Nanobody variants against a bacterial HicB-like antitoxin

The target is a bacterial protein containing a HicB-like antitoxin domain.

Target sequence: MKFIYPAVFKKKTDGGYAAYFPDLEFCEASGETLDDAIDNANEAARTWITVELEEDEPILPHVSDPEDILLAEDELIRNISVNIRFYEGWDE

Starting nanobody, numbered sequentially along the chain: EVQLVESGGGLVQPGGSLRLSCAASGFSFSDDLWIGWVRRAPGKGEELVARYSTLLDSTSYADSVKGRFTISADISKNTAYLQMNSLRVEDTAVYYCARGPGNVFFRIAGIDYWGQGTLVTVSS

All structures and binding outcomes described here are computed predictions, not measurements.

The first variant combines p.Ser53Lys and p.Leu55Phe in the binder's CDR2 loop, and its predicted binding is reduced relative to the starting design. Both side chains grow and one gains a positive charge, but neither design has a reliable placement on the target, so contacts offer no explanation. The start remains the parent, meaning the best design so far, from which the next variant is made.

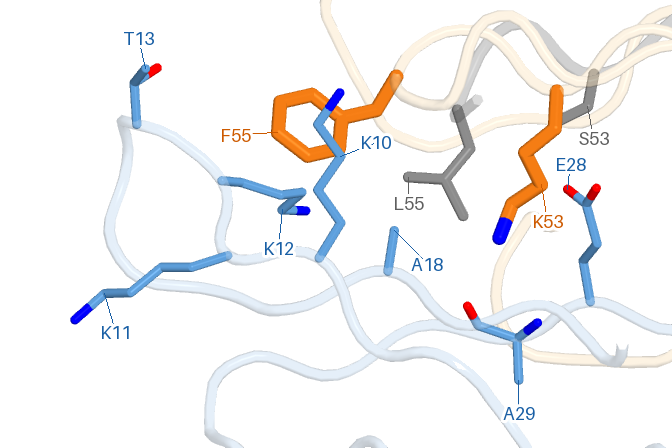
Mutations p.Ser53Lys and p.Leu55Phe, with old side chains in gray, new ones in orange, and target residues including Lys12, Ala18 and Glu28 in blue. In every panel, a dashed line is a polar contact in that particular model; only those that persist from model to model count as bonds in the text.

Introduce p.Ser53Tyr alone and the prediction is a decline in binding. An aromatic ring may be too bulky for this position, although the binding geometry is still unresolved.

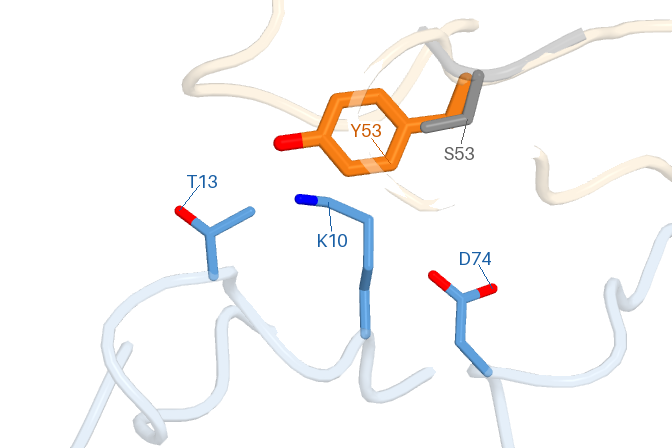
Mutation p.Ser53Tyr, with the parent overlaid on the new pose, and target Lys10, Thr13 and Asp74.

With p.Leu56Tyr and p.Ser58Arg, binding is expected to decrease relative to the parent. CDR2 gains a ring and a long cationic side chain, but without a dependable model of the complex, their effects cannot be traced.

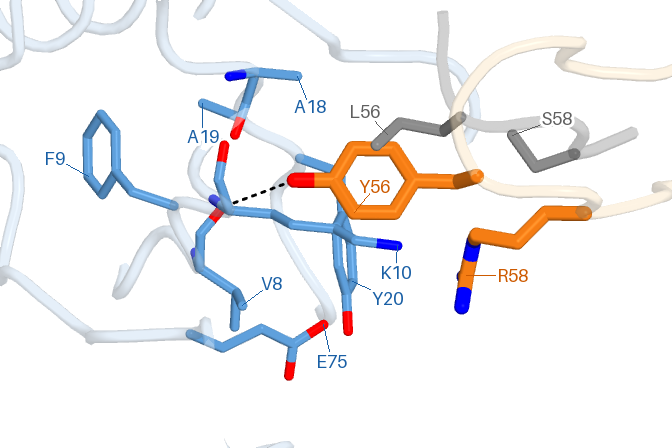
Mutations p.Leu56Tyr and p.Ser58Arg, with target residues including Lys10, Tyr20 and Glu75.

Predicted binding after p.Ser53Ile is reduced. The binder again has no settled orientation, though the result suggests that a branched hydrocarbon is also a poor substitute for the small, polar serine.

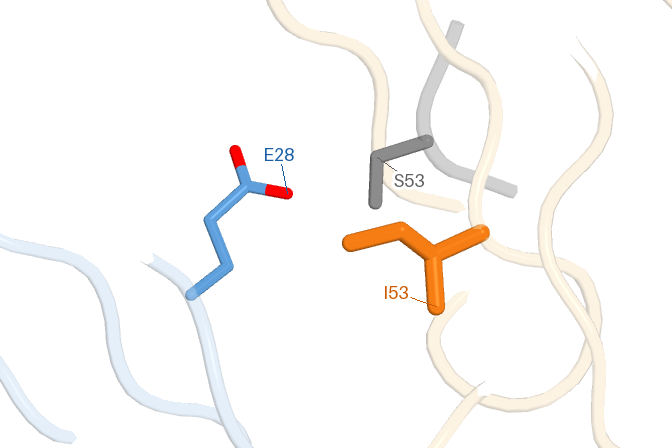
Mutation p.Ser53Ile, with target Glu28.

Combine p.Arg51Val with p.Leu55Ile and modelled binding declines. The first removes a positive charge from CDR2 and the second moves a branch closer to the backbone. No trustworthy contacts show which matters.

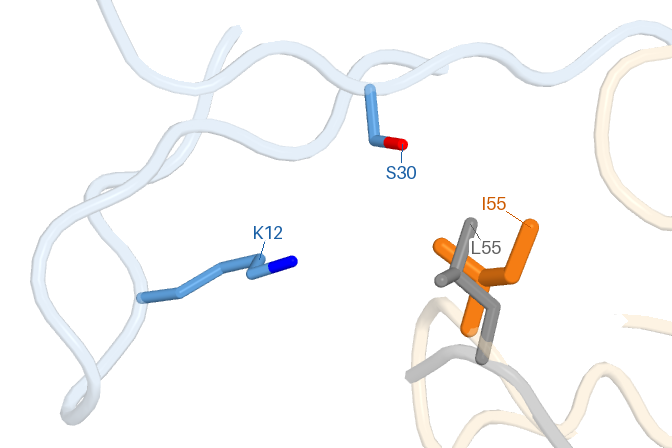
Mutation p.Leu55Ile, with the parent overlaid on the new pose, and target Lys12 and Ser30.

When p.Ser53Arg accompanies p.Leu55Ile, binding is expected to fall below that of the parent. This fits a preference for a small residue at binder position 53, but the two effects are inseparable and the pose remains uncertain.

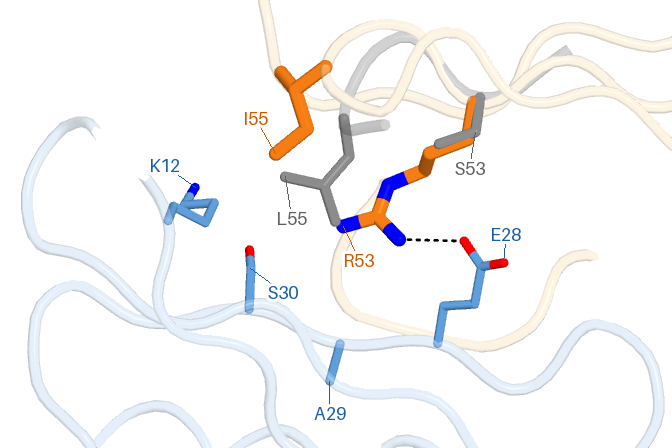
Mutations p.Ser53Arg and p.Leu55Ile, with the parent overlaid on the new pose, and target Lys12, Glu28, Ala29 and Ser30.

Binding after p.Asn103Ala and p.Gly110Leu, both in CDR3, is predicted to improve. The binder now takes a definite position, with Ala103 grazing target Glu28 and Ala29 and Leu110 making no consistent contact. Such sparse contacts do not explain the gain, although replacing a flexible glycine might restrain the loop. This variant becomes the parent.

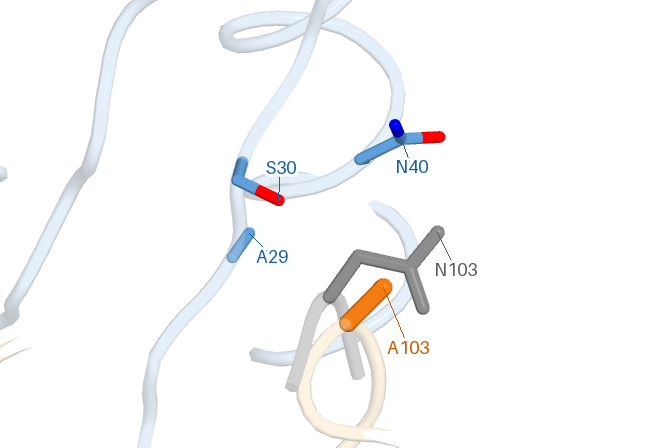
Mutation p.Asn103Ala, with target Ala29, Ser30 and Asn40.

Introduce the reversion p.Ala103Asn together with p.Phe105Pro and the result is a large predicted improvement. Where alanine only brushed the surface, the binder's Asn103 rests against target Ala29 and Asn40 and hydrogen-bonds to the backbone of target Ser30. Pro105 keeps the phenylalanine's contacts with target Thr47 and Trp48 but meets Ala44 instead of Val51 along that helix. The binder's Arg107 also gains a salt bridge to target Glu52.

The compact, rigid proline may seat CDR3 against the helix while the asparagine's amide secures it to a neighboring strand, but neither mutation can be credited separately. Both are carried forward, along with Leu110.

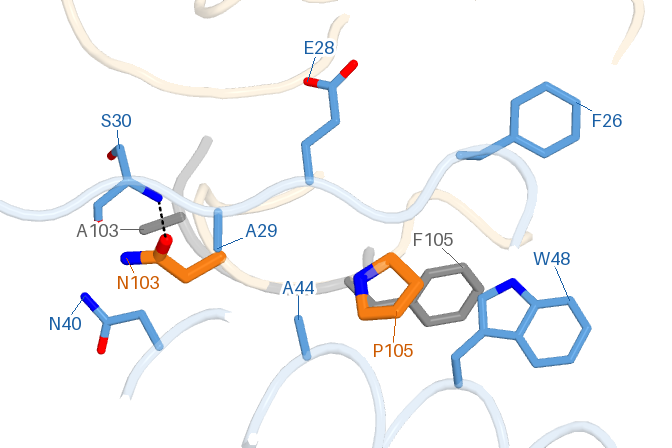
Mutations p.Ala103Asn and p.Phe105Pro, with target residues including Ser30, Asn40, Ala44 and Trp48.

With p.Asp32Thr in CDR1 and p.Arg51Met in CDR2, binding is expected to decrease sharply relative to this new parent. The binder's Asp32 forms a salt bridge with target Lys12 and a hydrogen bond with target Ser30, and the neutral threonine keeps neither. Met51 retains contact with target Phe26 and adds target Glu28.

Elsewhere, the binder's Leu48 and Phe106 gain packing on target Phe26, and Pro105 on target Cys27, while Trp34, Leu55 and Arg107 lose their respective contacts with target Phe26, Ala18 and Glu55. Removing the aspartate's charge pair is a plausible cause of the decline, though it is not tested separately.

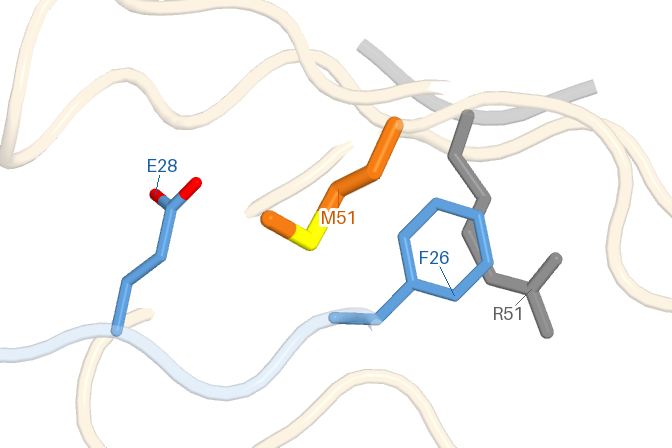
Mutation p.Arg51Met, with target Phe26 and Glu28.

Predicted binding after p.Ser53Arg and p.Leu110Pro is greatly reduced. The parent's Ser53 hydrogen-bonds to target Glu28. Arginine forms a salt bridge there, packs against target Phe26 and Glu28, and hydrogen-bonds to the Phe26 backbone. Meanwhile Leu110, which in this parent lies against target Thr47 and Val51, gives way to a proline with no lasting contact, although the binder's Ile108 picks up target Val51. Lost helix packing or the cost of accommodating arginine may outweigh the added interactions.

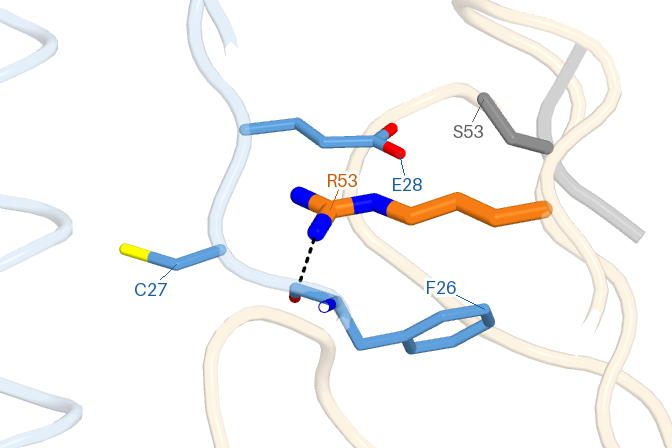
Mutation p.Ser53Arg, with target Phe26, Cys27 and Glu28.

Introduce p.Trp34His in CDR1 and modelled binding declines. Tryptophan covers target Phe26 and Glu28, whereas the smaller histidine keeps the first contact and exchanges the second for a hydrogen bond. The binder's Arg51 gains contact with target Glu25, but Arg107 loses its salt bridge to target Glu55. The broad indole ring appears to be worth more here than an extra polar bond.

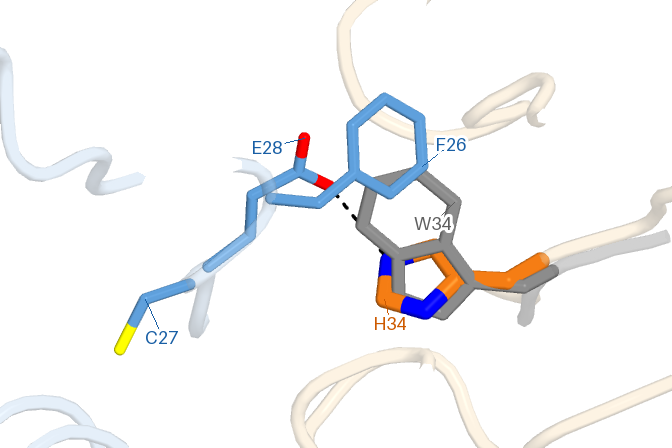
Mutation p.Trp34His, with target Phe26, Cys27 and Glu28.

With p.Pro105Ile, binding is expected to drop far below that of the parent. Proline sits against Ala44, Thr47 and Trp48 of the target helix, while isoleucine leaves them for target Phe26 and Cys27. This single mutation suggests that hydrophobicity is not enough, and that proline's shape or backbone constraint holds the loop on the helix.

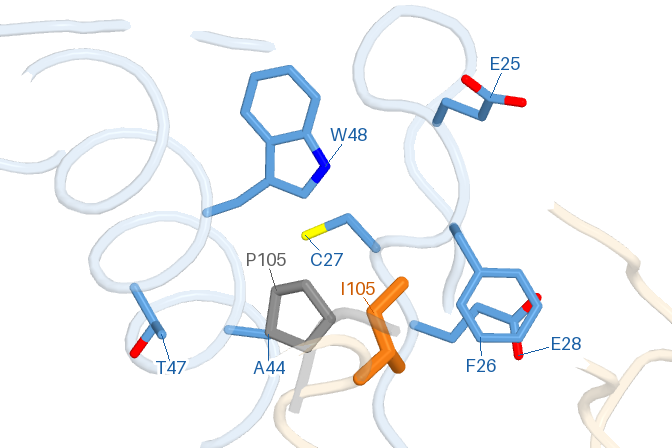
Mutation p.Pro105Ile, with target residues including Phe26, Cys27, Ala44, Thr47 and Trp48.

Binding after p.Trp34His and p.Arg51Trp is predicted to be much weaker. Both original residues touch target Phe26, and once they are replaced the binder can no longer be placed reliably. Histidine is already unfavorable alone, and a bulky ring at binder position 51 may add crowding.

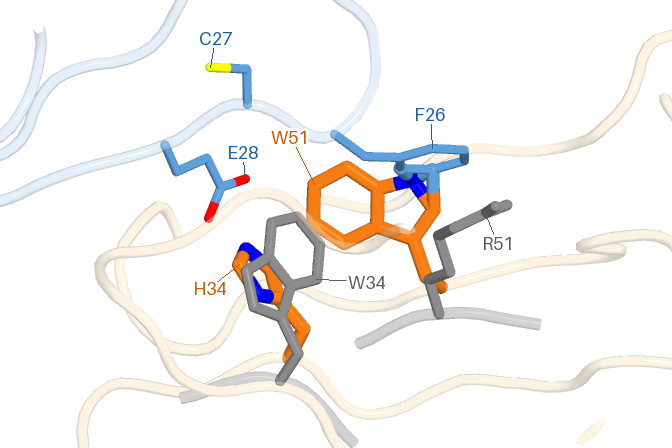
Mutations p.Trp34His and p.Arg51Trp, with target Phe26, Cys27 and Glu28.

Pair p.Ser53Tyr with p.Pro105Ile and the prediction is a steep decline. The variant gives up the serine that bonds to target Glu28 and the proline that fits the target helix, and no dependable pose remains. This agrees with each mutation's earlier result on its own.

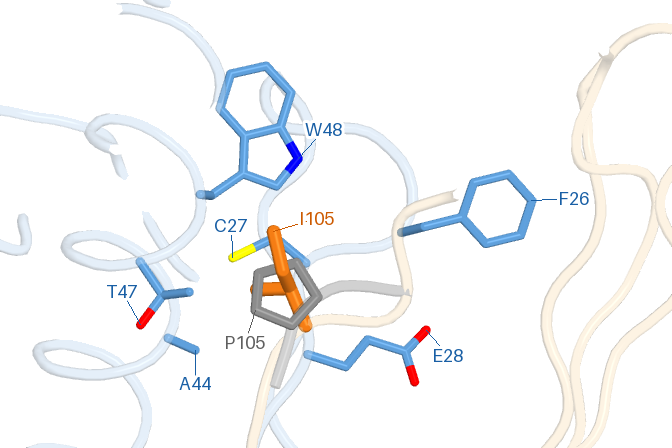
Mutation p.Pro105Ile, with target residues including Glu28, Ala44, Thr47 and Trp48.

With p.Arg51Met and p.Arg107Lys, binding is expected to stay about level with the parent. Met51 preserves contact with target Phe26. Lys107 keeps the packing on target Val51 and the salt bridge to target Glu52, adding target Trp48 but losing the bridge to target Glu55.

The binder also shifts. Its Leu48, Leu56 and Ser60 gain interactions with target Phe26, Ser30 and Glu28, respectively, while Trp34, Ser53 and Leu55 lose theirs with target Phe26, Glu28 and Ala18. These exchanges seem to balance, and the parent is retained. Methionine's tolerance here points to p.Asp32Thr as the likelier liability in their earlier pairing.

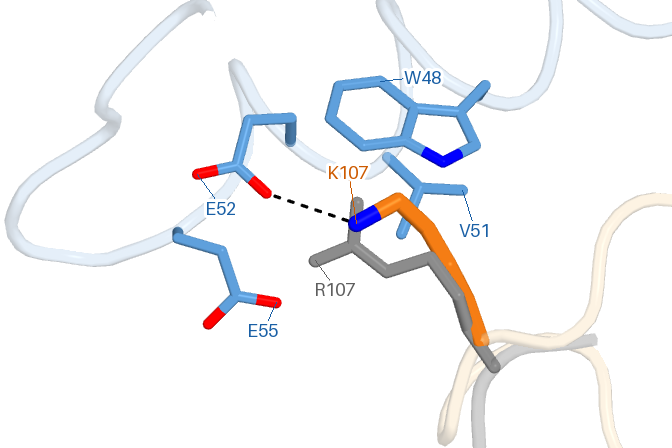
Mutation p.Arg107Lys, with target Trp48, Val51, Glu52 and Glu55.

Predicted binding after p.Ser53Lys and p.Ser58Asn is strongly reduced. In the parent, Ser53 hydrogen-bonds to target Glu28 and Ser58 only skims it, whereas the variant has no well-defined placement. Lysine complements glutamate in charge, but may be too long for a site that suits serine.

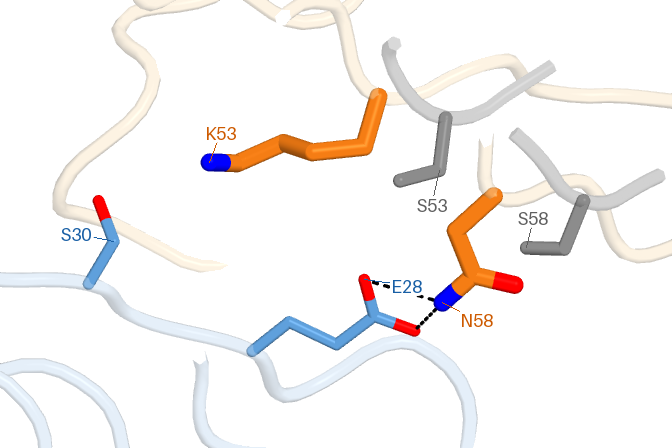
Mutations p.Ser53Lys and p.Ser58Asn, with target Glu28 and Ser30.

Introduce p.Arg51Leu and predicted binding improves. Leucine packs against target Phe26 as arginine did, while the binder's framework Leu48 joins that contact and Pro105 reaches target Cys27. A medium-sized nonpolar side chain plausibly suits this aromatic patch better than a long charged one. Shape may matter too, since the valine, methionine and tryptophan variants bring no gain, although each carries a second mutation. Leu51 is kept.

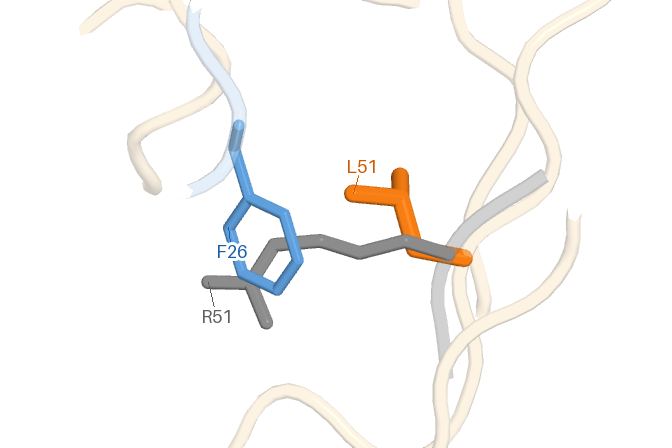
Mutation p.Arg51Leu, with target Phe26.

This variant is the best of the series and is predicted to bind far better than the start, from which it differs by p.Arg51Leu, p.Phe105Pro and p.Gly110Leu.

Final sequence: EVQLVESGGGLVQPGGSLRLSCAASGFSFSDDLWIGWVRRAPGKGEELVALYSTLLDSTSYADSVKGRFTISADISKNTAYLQMNSLRVEDTAVYYCARGPGNVPFRIALIDYWGQGTLVTVSS

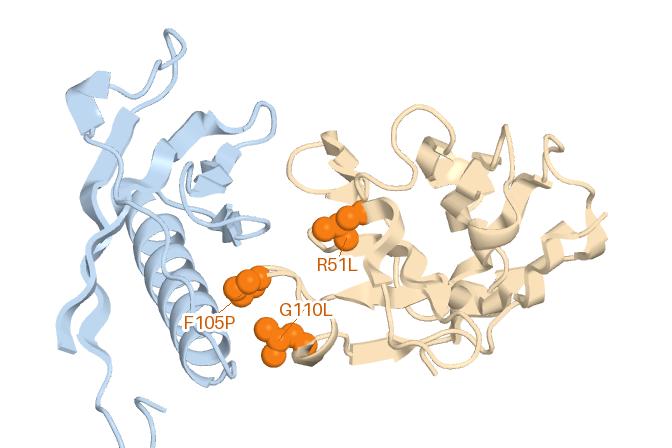
The final complex, with the target in pale blue, the binder in pale orange, and side chains that differ from the start as orange spheres.

The predictions favor a binder that surrounds target Phe26 with nonpolar surface from Trp34, Leu48 and Leu51, supported by Ser60 and a backbone hydrogen bond from Phe106. Along the target's strands, they favor an acidic Asp32 facing target Lys12, a small Ser53 bonding to target Glu28, and the amide of Asn103 at the backbone of target Ser30, with the binder's Leu55 and Leu56 packing alongside. At the helix, they favor Pro105 against target Ala44, Thr47 and Trp48, Leu110 against target Val51, and a positive residue at binder position 107, where arginine reaches both target Glu52 and Glu55.

They disfavor larger side chains at binder position 53, histidine at 34 and isoleucine at 105. On the less direct evidence of paired mutations, they also argue against removing the charge at 32 or placing tryptophan at 51 or proline at 110.